# Fitting an antibody Fv to a Pseudomonas Tsi6 domain

This site on a Tsi6 domain-containing protein from Pseudomonas posed a mixed chemical problem. A loop rich in small, nonpolar residues offered few side chains to grip, while the helices around it presented both hydrophobic patches and charges of either sign.

Target sequence: MKPTTPLGYVQKAIDITAQRNKACPAYPIYGMLLNQLDYVKAVFEGREQDKSKLHQLSIGAIASKDFEENDPELARALKDAYYVAIQSARGLKVQLPD

Starting Fv: VH: EVQLVESGGGLVQPGGSLRLSCAASGFTYSLHIMHWVRQAPGKGLEWVASIFPLVDDTSYADSVKGRFTISADTSKNTAYLQMNSLRAEDTAVYYCARQVVFIVSSSSKRILARFYWGQGTLVTVSS VL: DIQMTQSPSSLSASVGDRVTITCRASQSIDYRLAWYQQKPGKAPKLLIYSADNLQSGVPSRFSGSRSGTDFTLTISSLQPEDFATYYCQQDYSTPFTFGQGTKVEIK

Computed backbone of the complex, before any changes:
Amino acid sequence: MKPTTPLGYVQKAIDITAQRNKACPAYPIYGMLLNQLDYVKAVFEGREQDKSKLHQLSIGAIASKDFEENDPELARALKDAYYVAIQSARGLKVQLPD
Amino acid sequence: EVQLVESGGGLVQPGGSLRLSCAASGFTYSLHIMHWVRQAPGKGLEWVASIFPLVDDTSYADSVKGRFTISADTSKNTAYLQMNSLRAEDTAVYYCARQVVFIVSSSSKRILARFYWGQGTLVTVSS
Amino acid sequence: DIQMTQSPSSLSASVGDRVTITCRASQSIDYRLAWYQQKPGKAPKLLIYSADNLQSGVPSRFSGSRSGTDFTLTISSLQPEDFATYYCQQDYSTPFTFGQGTKVEIK
């Protein structure tokens, strides 16, 4: 099911990452990704006012460098979440991923 | 070709210190966990320590906490095990292992990971 | 801590036999289970990763399966080079634990 809102894409990435973390809690990468995604979610929900860390997200780079071959579903979800997050950081009208 | 080469083993007196190194080559992935696993003579395998270098996340077996320190130098693709306050029961072949590949089965959404092992280096703690 | 109970501790078998080795985890570990073969003086060699995935270069006579917390390594037709000690290992959570090993000997 394709999300229809920017927050929907962030939540989708959270859900996939959380499932991976539950299946393999010994791998710290998923916890790190969840921390960044939870920050993005808080920004989009208006619970976090400091948007400066949106420019410091590593989730998109990690998706491209480390998951594209090894976890394509997670890689796509992280890239989509990054795409909506970085547009918001730049003050743009957020367009949804194709 | 993936290779792991341990070094730094040897004979040391009880209470002494030793530093093991594990040089990795042939890996293209940046996300990895480095492990130390040991095997005492005639015994099974025992996990000792792990490090995830990206965030410097470390963990240790209870038998070595406070005495051993795992670290990594990502620029040299090398992991280290600093062993202090050594005891006779620390005598073992020490293997490093690198856990590098996370492949998710699309049908079952399972995590897949592989370990690559070095050849081992012998540590003997004896008077 | 997760205990890995491996059985049997040793077995004797002939070339051509079907061999089954089991590990039971003391709690759910999802599919986070590996099987290793070790010969004297050598490092462990990965056979099966993530419960039932055959490592590249390992003969197809080796297979793994999972039923809940019970995991099985099967050698469908034992070969002379398969006489070794076999270990299971969970990588679900630290401390990562191994079974005590199963020595497969020639009958």
């Amino acid at each position: 099911m394709k999300p229809t809102t920017p927050l929907g894409y962030v939540q989708k990435a959270i859900d996939i990452t959380a499932q991976r973390n539950k299946a393999c809690p010994a791998y710290p990468i998923y916890g790190m990704l969840l921390n960044q995604l939870d920050y993005v979610k808080a920004v989009f929900e208006g619970r976090e006012q400091d948007k400066s860390k949106l420019h410091q997200l590593s989730i998109g780079a990690i998706a491209s460098k480390d998951f594209e071959e090894n976890d394509p579903e997670l890689a796509r979800a992280l890239k989509d979440a990054y795409y909506v997050a970085i547009q918001s950081a730049r003050g743009l009208k957020v367009q949804l991923p194709d | 070709e993936v290779q792991l080469v341990e070094s730094g083993g040897g004979l040391v007196q009880p209470g002494g210190s030793l530093r093991l190194s594990c040089a990795a080559s042939g890996f293209t992935y940046s996300l990895h966990i480095m492990h130390w696993v040991r095997q005492a003579p005639g015994k099974g395998l025992e996990w000792v320590a792990s490090i995830f270098p990206l965030v410097d996340d470390t963990s240790y077996a209870d038998s070595v906490k406070g005495r051993f320190t795992i670290s990594a130098d990502t620029s040299k693709n090398t992991a280290y095990l600093q062993m202090n306050s050594l005891r006779a029961e620390d005598t073992a072949v020490y293997y490093c292992a690198r856990q590098v590949v996370f492949i998710v089965s699309s049908s079952s959404k399972r995590i897949l990971a592989r370990f690559y092992w070095g050849q081992g280096t012998l540590v003997t703690v004896s008077s | 801590d997760i205990q890995m109970t491996q059985s049997p501790s040793s077995l004797s078998a002939s070339v051509g036999d079907r061999v089954t080795i089991t590990c039971r985890a003391s709690q759910s570990i999802d599919y986070r289970l590996a099987w290793y073969q070790q010969k004297p003086g050598k490092a462990p060699k990965l056979l099966i990763y993530s419960a039932d995935n055959l490592q590249s270069g390992v003969p197809s006579r080796f297979s793994g399966s999972r039923s809940g917390t019970d995991f099985t390594l099967t050698i469908s037709s034992l070969q002379p080079e398969d006489f070794a000690t076999y270990y299971c290992q969970q990588d679900y959570s630290t401390p990562f634990t191994f079974g005590q090993g199963t020595k497969v000997e020639i009958k």

All structures and binding effects described here were computed, not measured. Numbering is sequential along each chain and follows no antibody scheme.

At the start, heavy-chain CDR-H1 and CDR-H2 covered target Y27 to I29, M32, D66, F67 and N70, while CDR-H3 reached target R20, A23, C24 and E73. The light chain lay along target K22 to A26. Each variant was made from, and compared with, the best design so far, called the parent.

## Heavy-chain S105->Y + light-chain T94->F

The predicted binding outcome for S105->Y + T94->F was a gain over the starting design. Neither original residue had held a steady contact. Now heavy-chain Y105 rested on target P72, and light-chain F94 on target A26. Either ring could have helped by burying nonpolar surface, and both were carried forward.

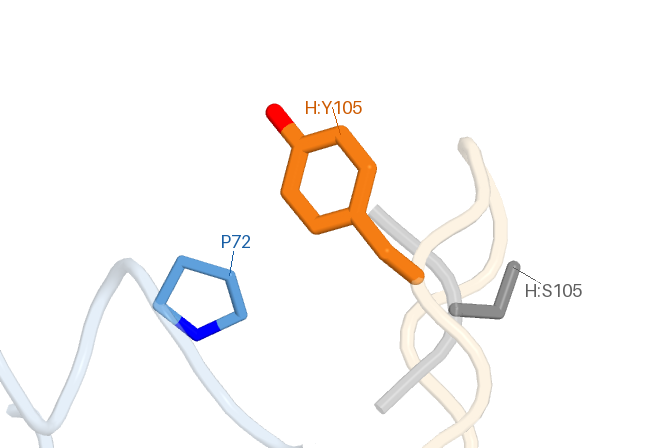
Heavy-chain S105->Y beside target P72, with the old side chain gray, the new one orange and the target residue blue. Only one of the repeated predictions is pictured each time, with dashes for its possible hydrogen bonds; the text follows the consensus of the predictions, so the two can differ.

## Light-chain Y92->D + F96->W

Y92->D + F96->W severely compromised predicted affinity. In the parent, light-chain Y92 covered target P25 and made a main-chain hydrogen bond with target A26, which light-chain F96 also touched. The variant could not be placed reliably, so a charge beside proline and crowding by tryptophan remained only possible causes.

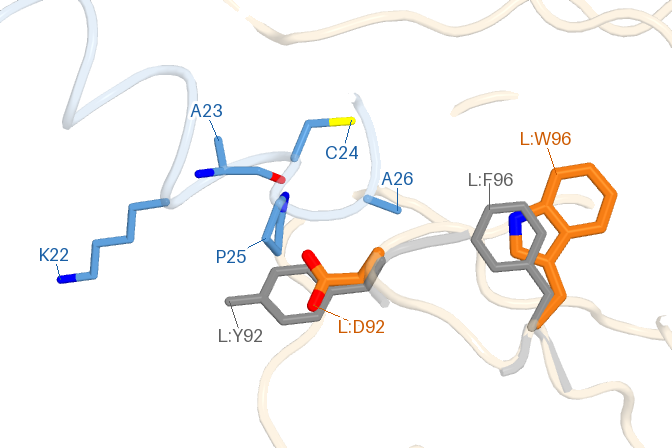
Light-chain Y92->D + F96->W, laid onto the parent's pose, beside target K22 to A26.

## Heavy-chain I33->N + light-chain D91->N

With I33->N + D91->N, modelled association was disfavored relative to the parent. Heavy-chain I33 had lain against target Y27 and P28, whereas asparagine only grazed Y27. Light-chain residue 91 stayed marginal to target A26. Heavy-chain L31 also lost target I29 and F67, and heavy-chain I111 lost target C24, suggesting a loosening well beyond the substituted positions.

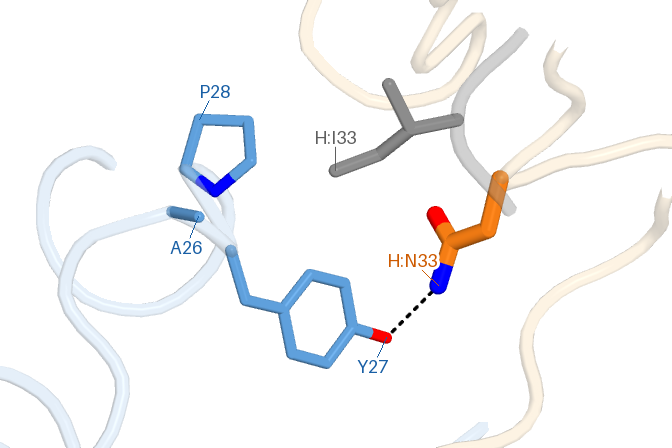
Heavy-chain I33->N with target A26, Y27 and P28.

## Light-chain Y92->M + F94->W

For Y92->M + F94->W, the computed outcome was a loss. Light-chain M92 still reached target P25 but lacked the main-chain hydrogen bond to target A26, which light-chain W94 hardly met. Heavy-chain D57 also came off target P28. Keeping these side chains hydrophobic was apparently not enough to preserve the fit.

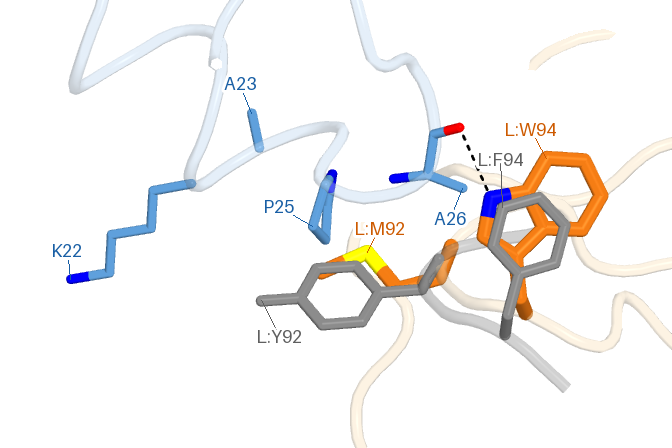
Light-chain Y92->M + F94->W with target K22, A23, P25 and A26.

## Heavy-chain I111->V + light-chain F94->R

I111->V + F94->R left predicted affinity about the same, and the parent was retained. Heavy-chain V111 kept the isoleucine's contacts with target R20 and C24 and added A23, while light-chain R94 gave up most of the contact with target A26. Either both substitutions were tolerated or their effects cancelled.

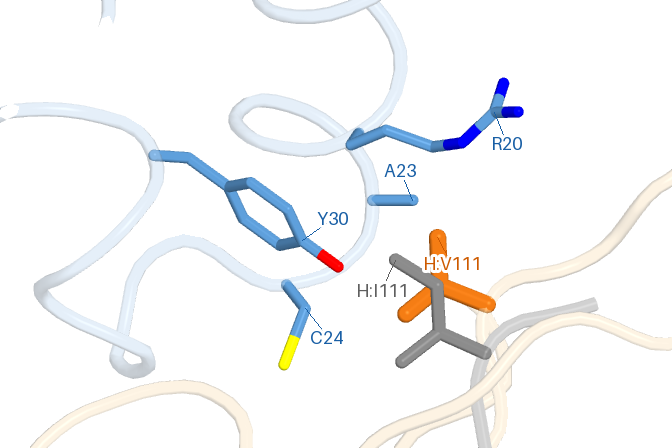
Heavy-chain I111->V among target R20, A23, C24 and Y30.

## Heavy-chain F52->Y + light-chain F94->Y

The Fv carrying F52->Y + F94->Y was predicted to associate less favorably than the parent. Heavy-chain Y52 kept target P28 and I29 and added Y27, and light-chain Y94 stayed on target A26. The contacts did not explain the loss, though moving a hydroxyl out of water without giving it a partner can be costly.

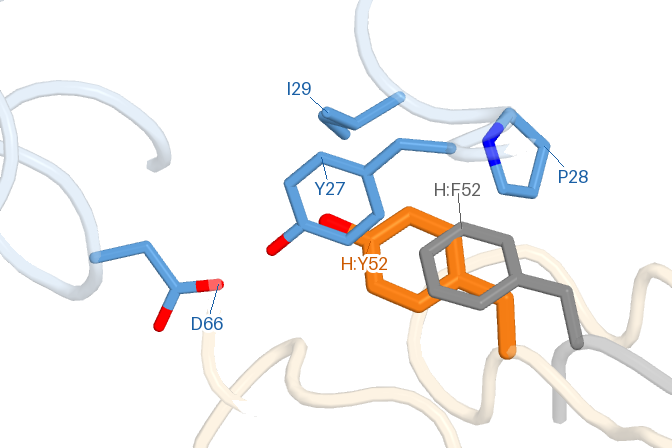
Heavy-chain F52->Y with target Y27, P28, I29 and D66.

## Heavy-chain K109->R + light-chain Y92->I

Against the parent, K109->R + Y92->I came out as a loss in predicted binding. Heavy-chain R109 preserved the salt bridge to target E73 but brought its positive charge near target R20. Light-chain I92 retained both the contact with target P25 and the main-chain bond to A26. Repulsion, the missing aromatic ring, or both could have been responsible.

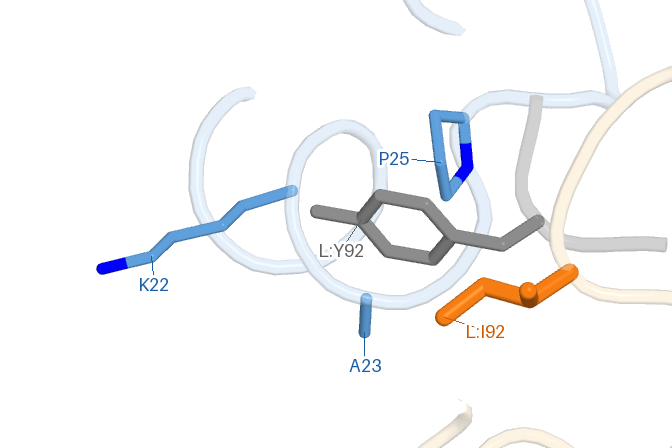
Light-chain Y92->I beside target K22, A23 and P25.

## Heavy-chain F52->L + light-chain D91->A

F52->L + D91->A sharply reduced computed affinity. Heavy-chain F52 had sat against target P28 and I29, while light-chain D91 merely brushed target A26. No dependable bound arrangement emerged for the variant. Its larger role in the parent made the phenylalanine the likelier culprit, but the pair did not isolate it.

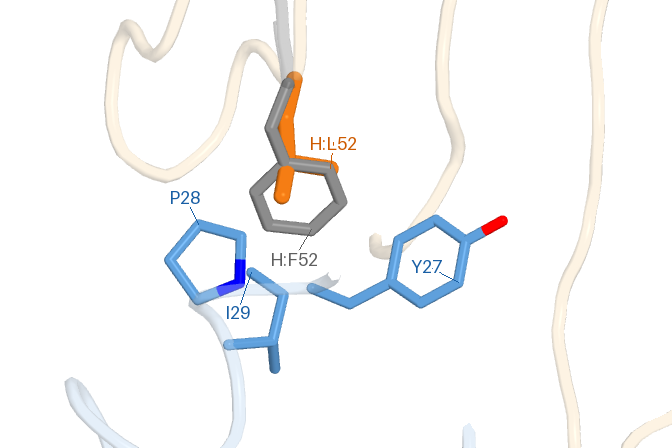
Heavy-chain F52->L with target Y27, P28 and I29.

## Heavy-chain F102->Q + light-chain R32->F

For F102->Q + R32->F, predicted association was weaker than the parent's. Heavy-chain Q102 largely lost the contact that phenylalanine had made with target N70, although light-chain F32 kept target C24 and added A23. Heavy-chain I111 also left target R20, and heavy-chain K109 now lay near that like charge. The disturbance along CDR-H3 may have outweighed the added contact.

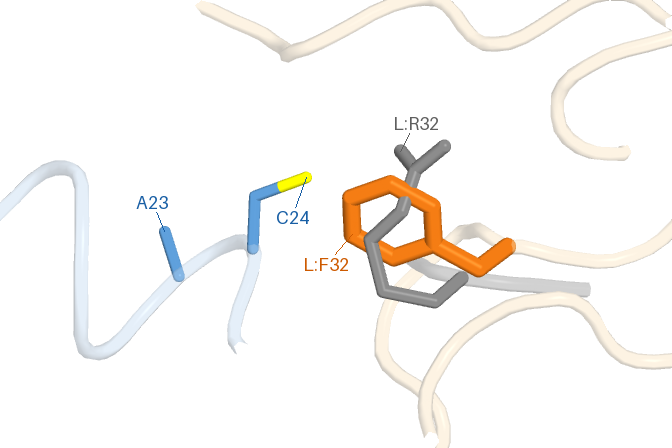
Light-chain R32->F beside target A23 and C24.

## Heavy-chain I103->L + K109->R

The modelled outcome for I103->L + K109->R was a wash, so neither was kept. Heavy-chain L103 lay against target R20 and D71 as isoleucine had, and gained a main-chain hydrogen bond with target N70. Heavy-chain R109 maintained the salt bridge to target E73. The chemistry was largely conserved, and the extra bond brought no evident net benefit.

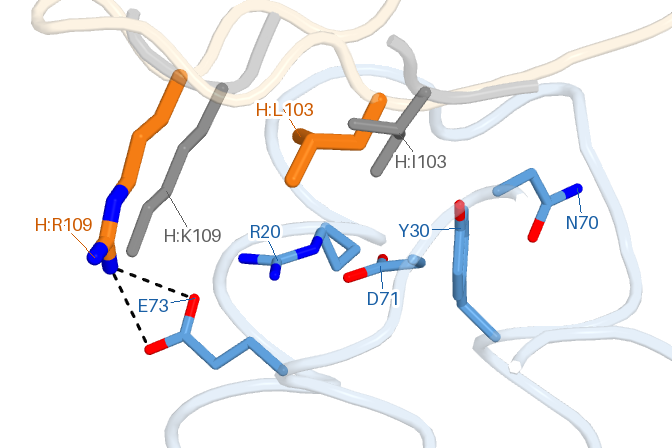
Heavy-chain I103->L + K109->R with target R20, Y30, N70, D71 and E73.

## Heavy-chain I33->G + F52->S

I33->G + F52->S compromised predicted affinity. Heavy-chain G33 no longer held target Y27 or P28, and heavy-chain S52 kept target P28 but lost I29. Heavy-chain S30 and H32 gained hydrogen bonds to target D66 and Y27 respectively, yet heavy-chain L31 came away from target I29, D66 and F67. The new polar contacts seemingly could not replace so much nonpolar cover.

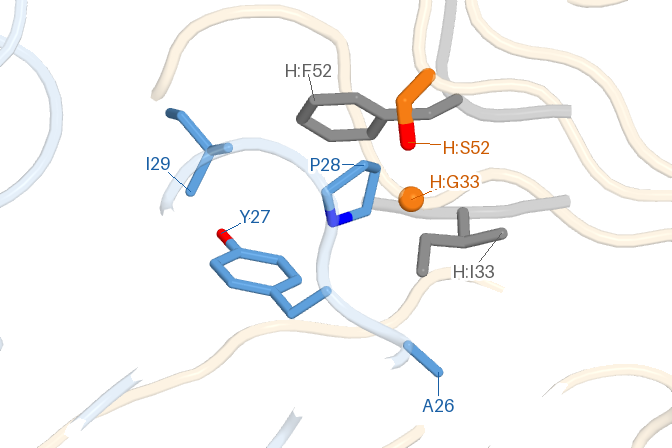
Heavy-chain I33->G + F52->S beside target A26 to I29.

## Heavy-chain F52->V + light-chain Y92->L

With F52->V + Y92->L, computed association was strongly disfavored. Heavy-chain V52 reached target P28 but no longer I29, and light-chain L92 stayed on target P25 without the main-chain bond to A26. Aromatic faces pair well with proline rings, and replacing both with smaller aliphatic groups probably loosened the hold on this stretch.

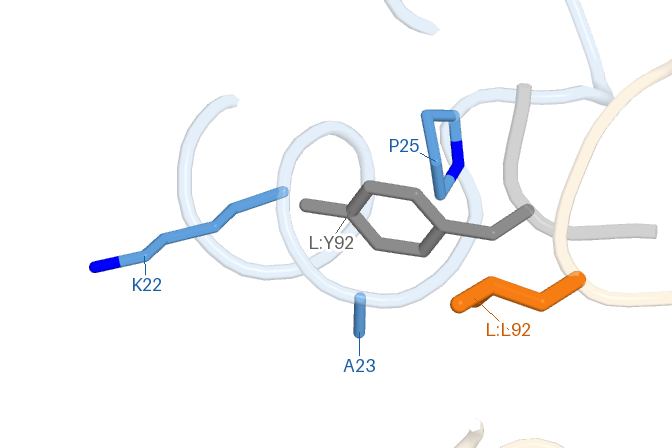
Light-chain Y92->L with target K22, A23 and P25.

## Heavy-chain V101->I + K109->G

The predicted result of V101->I + K109->G was a gain, and this variant became the parent. Heavy-chain I101 kept target Y27, extended to Y30 and hydrogen-bonded through its backbone to N70. Heavy-chain G109 gave up the salt bridge to target E73 and only skimmed Q19, R20 and A23.

Contacts also shifted along CDR-H3. Heavy-chain V104 took over target R20 and D71 from heavy-chain I103 and formed a main-chain bond with target N70, which heavy-chain F102 had left. The longer isoleucine, the flexible glycine, or both may have let the loop settle more snugly.

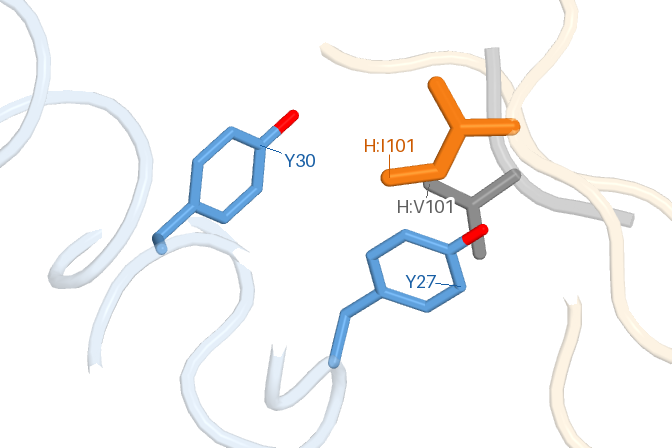
Heavy-chain V101->I beside target Y27 and Y30.

## Heavy-chain S108->M + G109->A

S108->M + G109->A greatly weakened predicted affinity, and the Fv adopted a different pose. Heavy-chain S108 had grazed target Q19, but methionine found no steady partner. Heavy-chain A109 traded glycine's faint contacts for an equally faint one with target C24. Such small contacts hardly explained the loss; the rearranged loop may not have accommodated the added bulk.

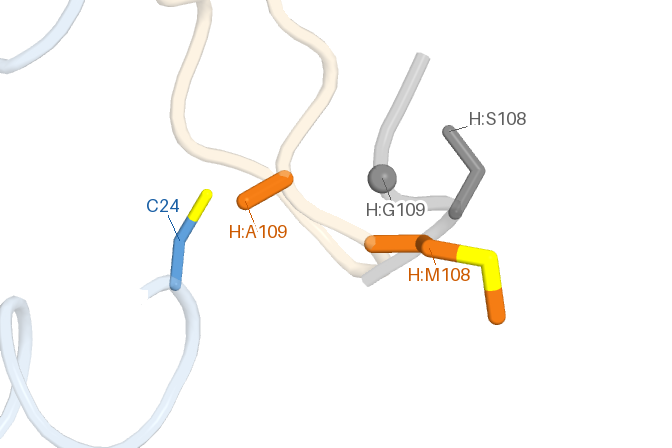
Heavy-chain S108->M + G109->A near target C24, with the parent laid onto the new pose.

## Heavy-chain I33->S + V55->L

For the Fv carrying I33->S + V55->L, modelled association was favored over the parent, and both substitutions were kept. Heavy-chain V55 had reached only target M32, whereas leucine spanned P28, I29 and M32. Heavy-chain S33 relinquished target Y27 and P28. Wider hydrophobic coverage by leucine plausibly offset that loss, although neither substitution was tested alone.

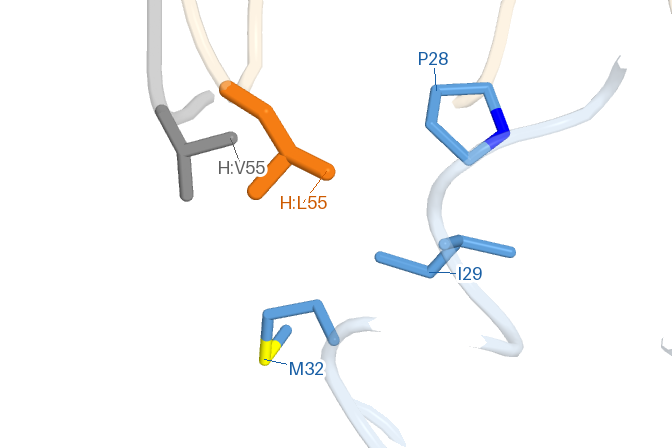
Heavy-chain V55->L with target P28, I29 and M32.

## Heavy-chain H32->Y + S107->R

Compared with the parent, H32->Y + S107->R was a wash in predicted binding and was not carried forward. Heavy-chain residue 32 only brushed target Y27 before and after, and heavy-chain residue 107 had no steady partner in either form. Both seemed too peripheral for these changes to matter.

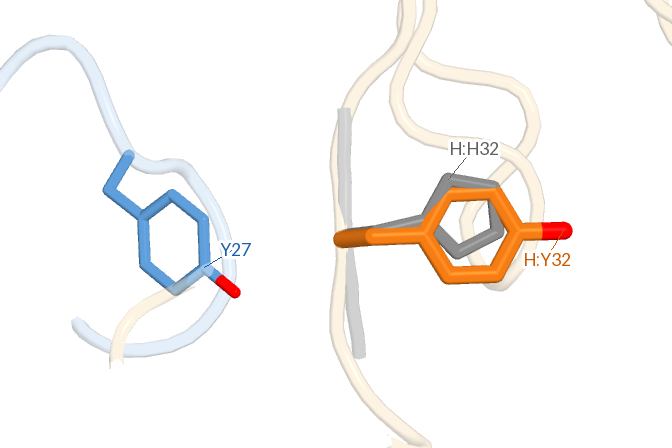
Heavy-chain H32->Y beside target Y27.

## The resulting Fv and the target's preferences

The best design carried heavy-chain I33->S + V55->L + V101->I + S105->Y + K109->G and light-chain T94->F. It was predicted to bind far better than the starting Fv, with a confidently modelled interface.

Final Fv: VH: EVQLVESGGGLVQPGGSLRLSCAASGFTYSLHSMHWVRQAPGKGLEWVASIFPLLDDTSYADSVKGRFTISADTSKNTAYLQMNSLRAEDTAVYYCARQVIFIVYSSSGRILARFYWGQGTLVTVSS VL: DIQMTQSPSSLSASVGDRVTITCRASQSIDYRLAWYQQKPGKAPKLLIYSADNLQSGVPSRFSGSRSGTDFTLTISSLQPEDFATYYCQQDYSFPFTFGQGTKVEIK

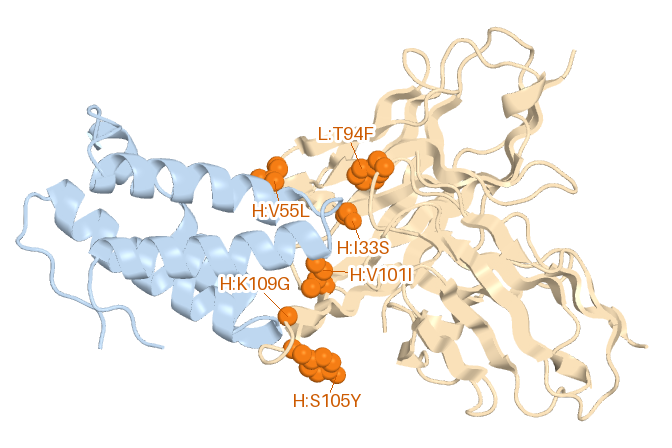
The whole final complex, with the target pale blue, the Fv pale orange and the side chains that differ from the start as orange spheres.

The predictions favored nonpolar cover over target P25 to M32, with aromatic rings against the prolines: light-chain Y92 on target P25, and heavy-chain F52 on target Y27, P28 and I29. Light-chain F94 and F96 enclosed target A26. Large aliphatic residues completed the patch, with heavy-chain L55 reaching target P28, I29 and M32, heavy-chain L31 meeting target I29, D66 and F67, and heavy-chain I101 lying on target Y27 and Y30.

Around that patch, the favored design used hydrogen bonds: light-chain Y92 to the backbone of target K22 and A26, heavy-chain Y29 and S30 to target D66, and the heavy-chain backbone at I101 and V104 to target N70. Heavy-chain V104 and I111 gave target R20 aliphatic neighbors. The salt bridge to target E73 was dispensable in a loop carrying heavy-chain I101 and G109.

The predictions argued against replacing heavy-chain F52 or light-chain Y92, since every variant that did so fared worse. They also disfavored variants that put positive charge close to target R20, pulled heavy-chain L31 off its patch, or enlarged heavy-chain S108 and G109 together. Because substitutions always came in pairs, these preferences for single positions remained inferences.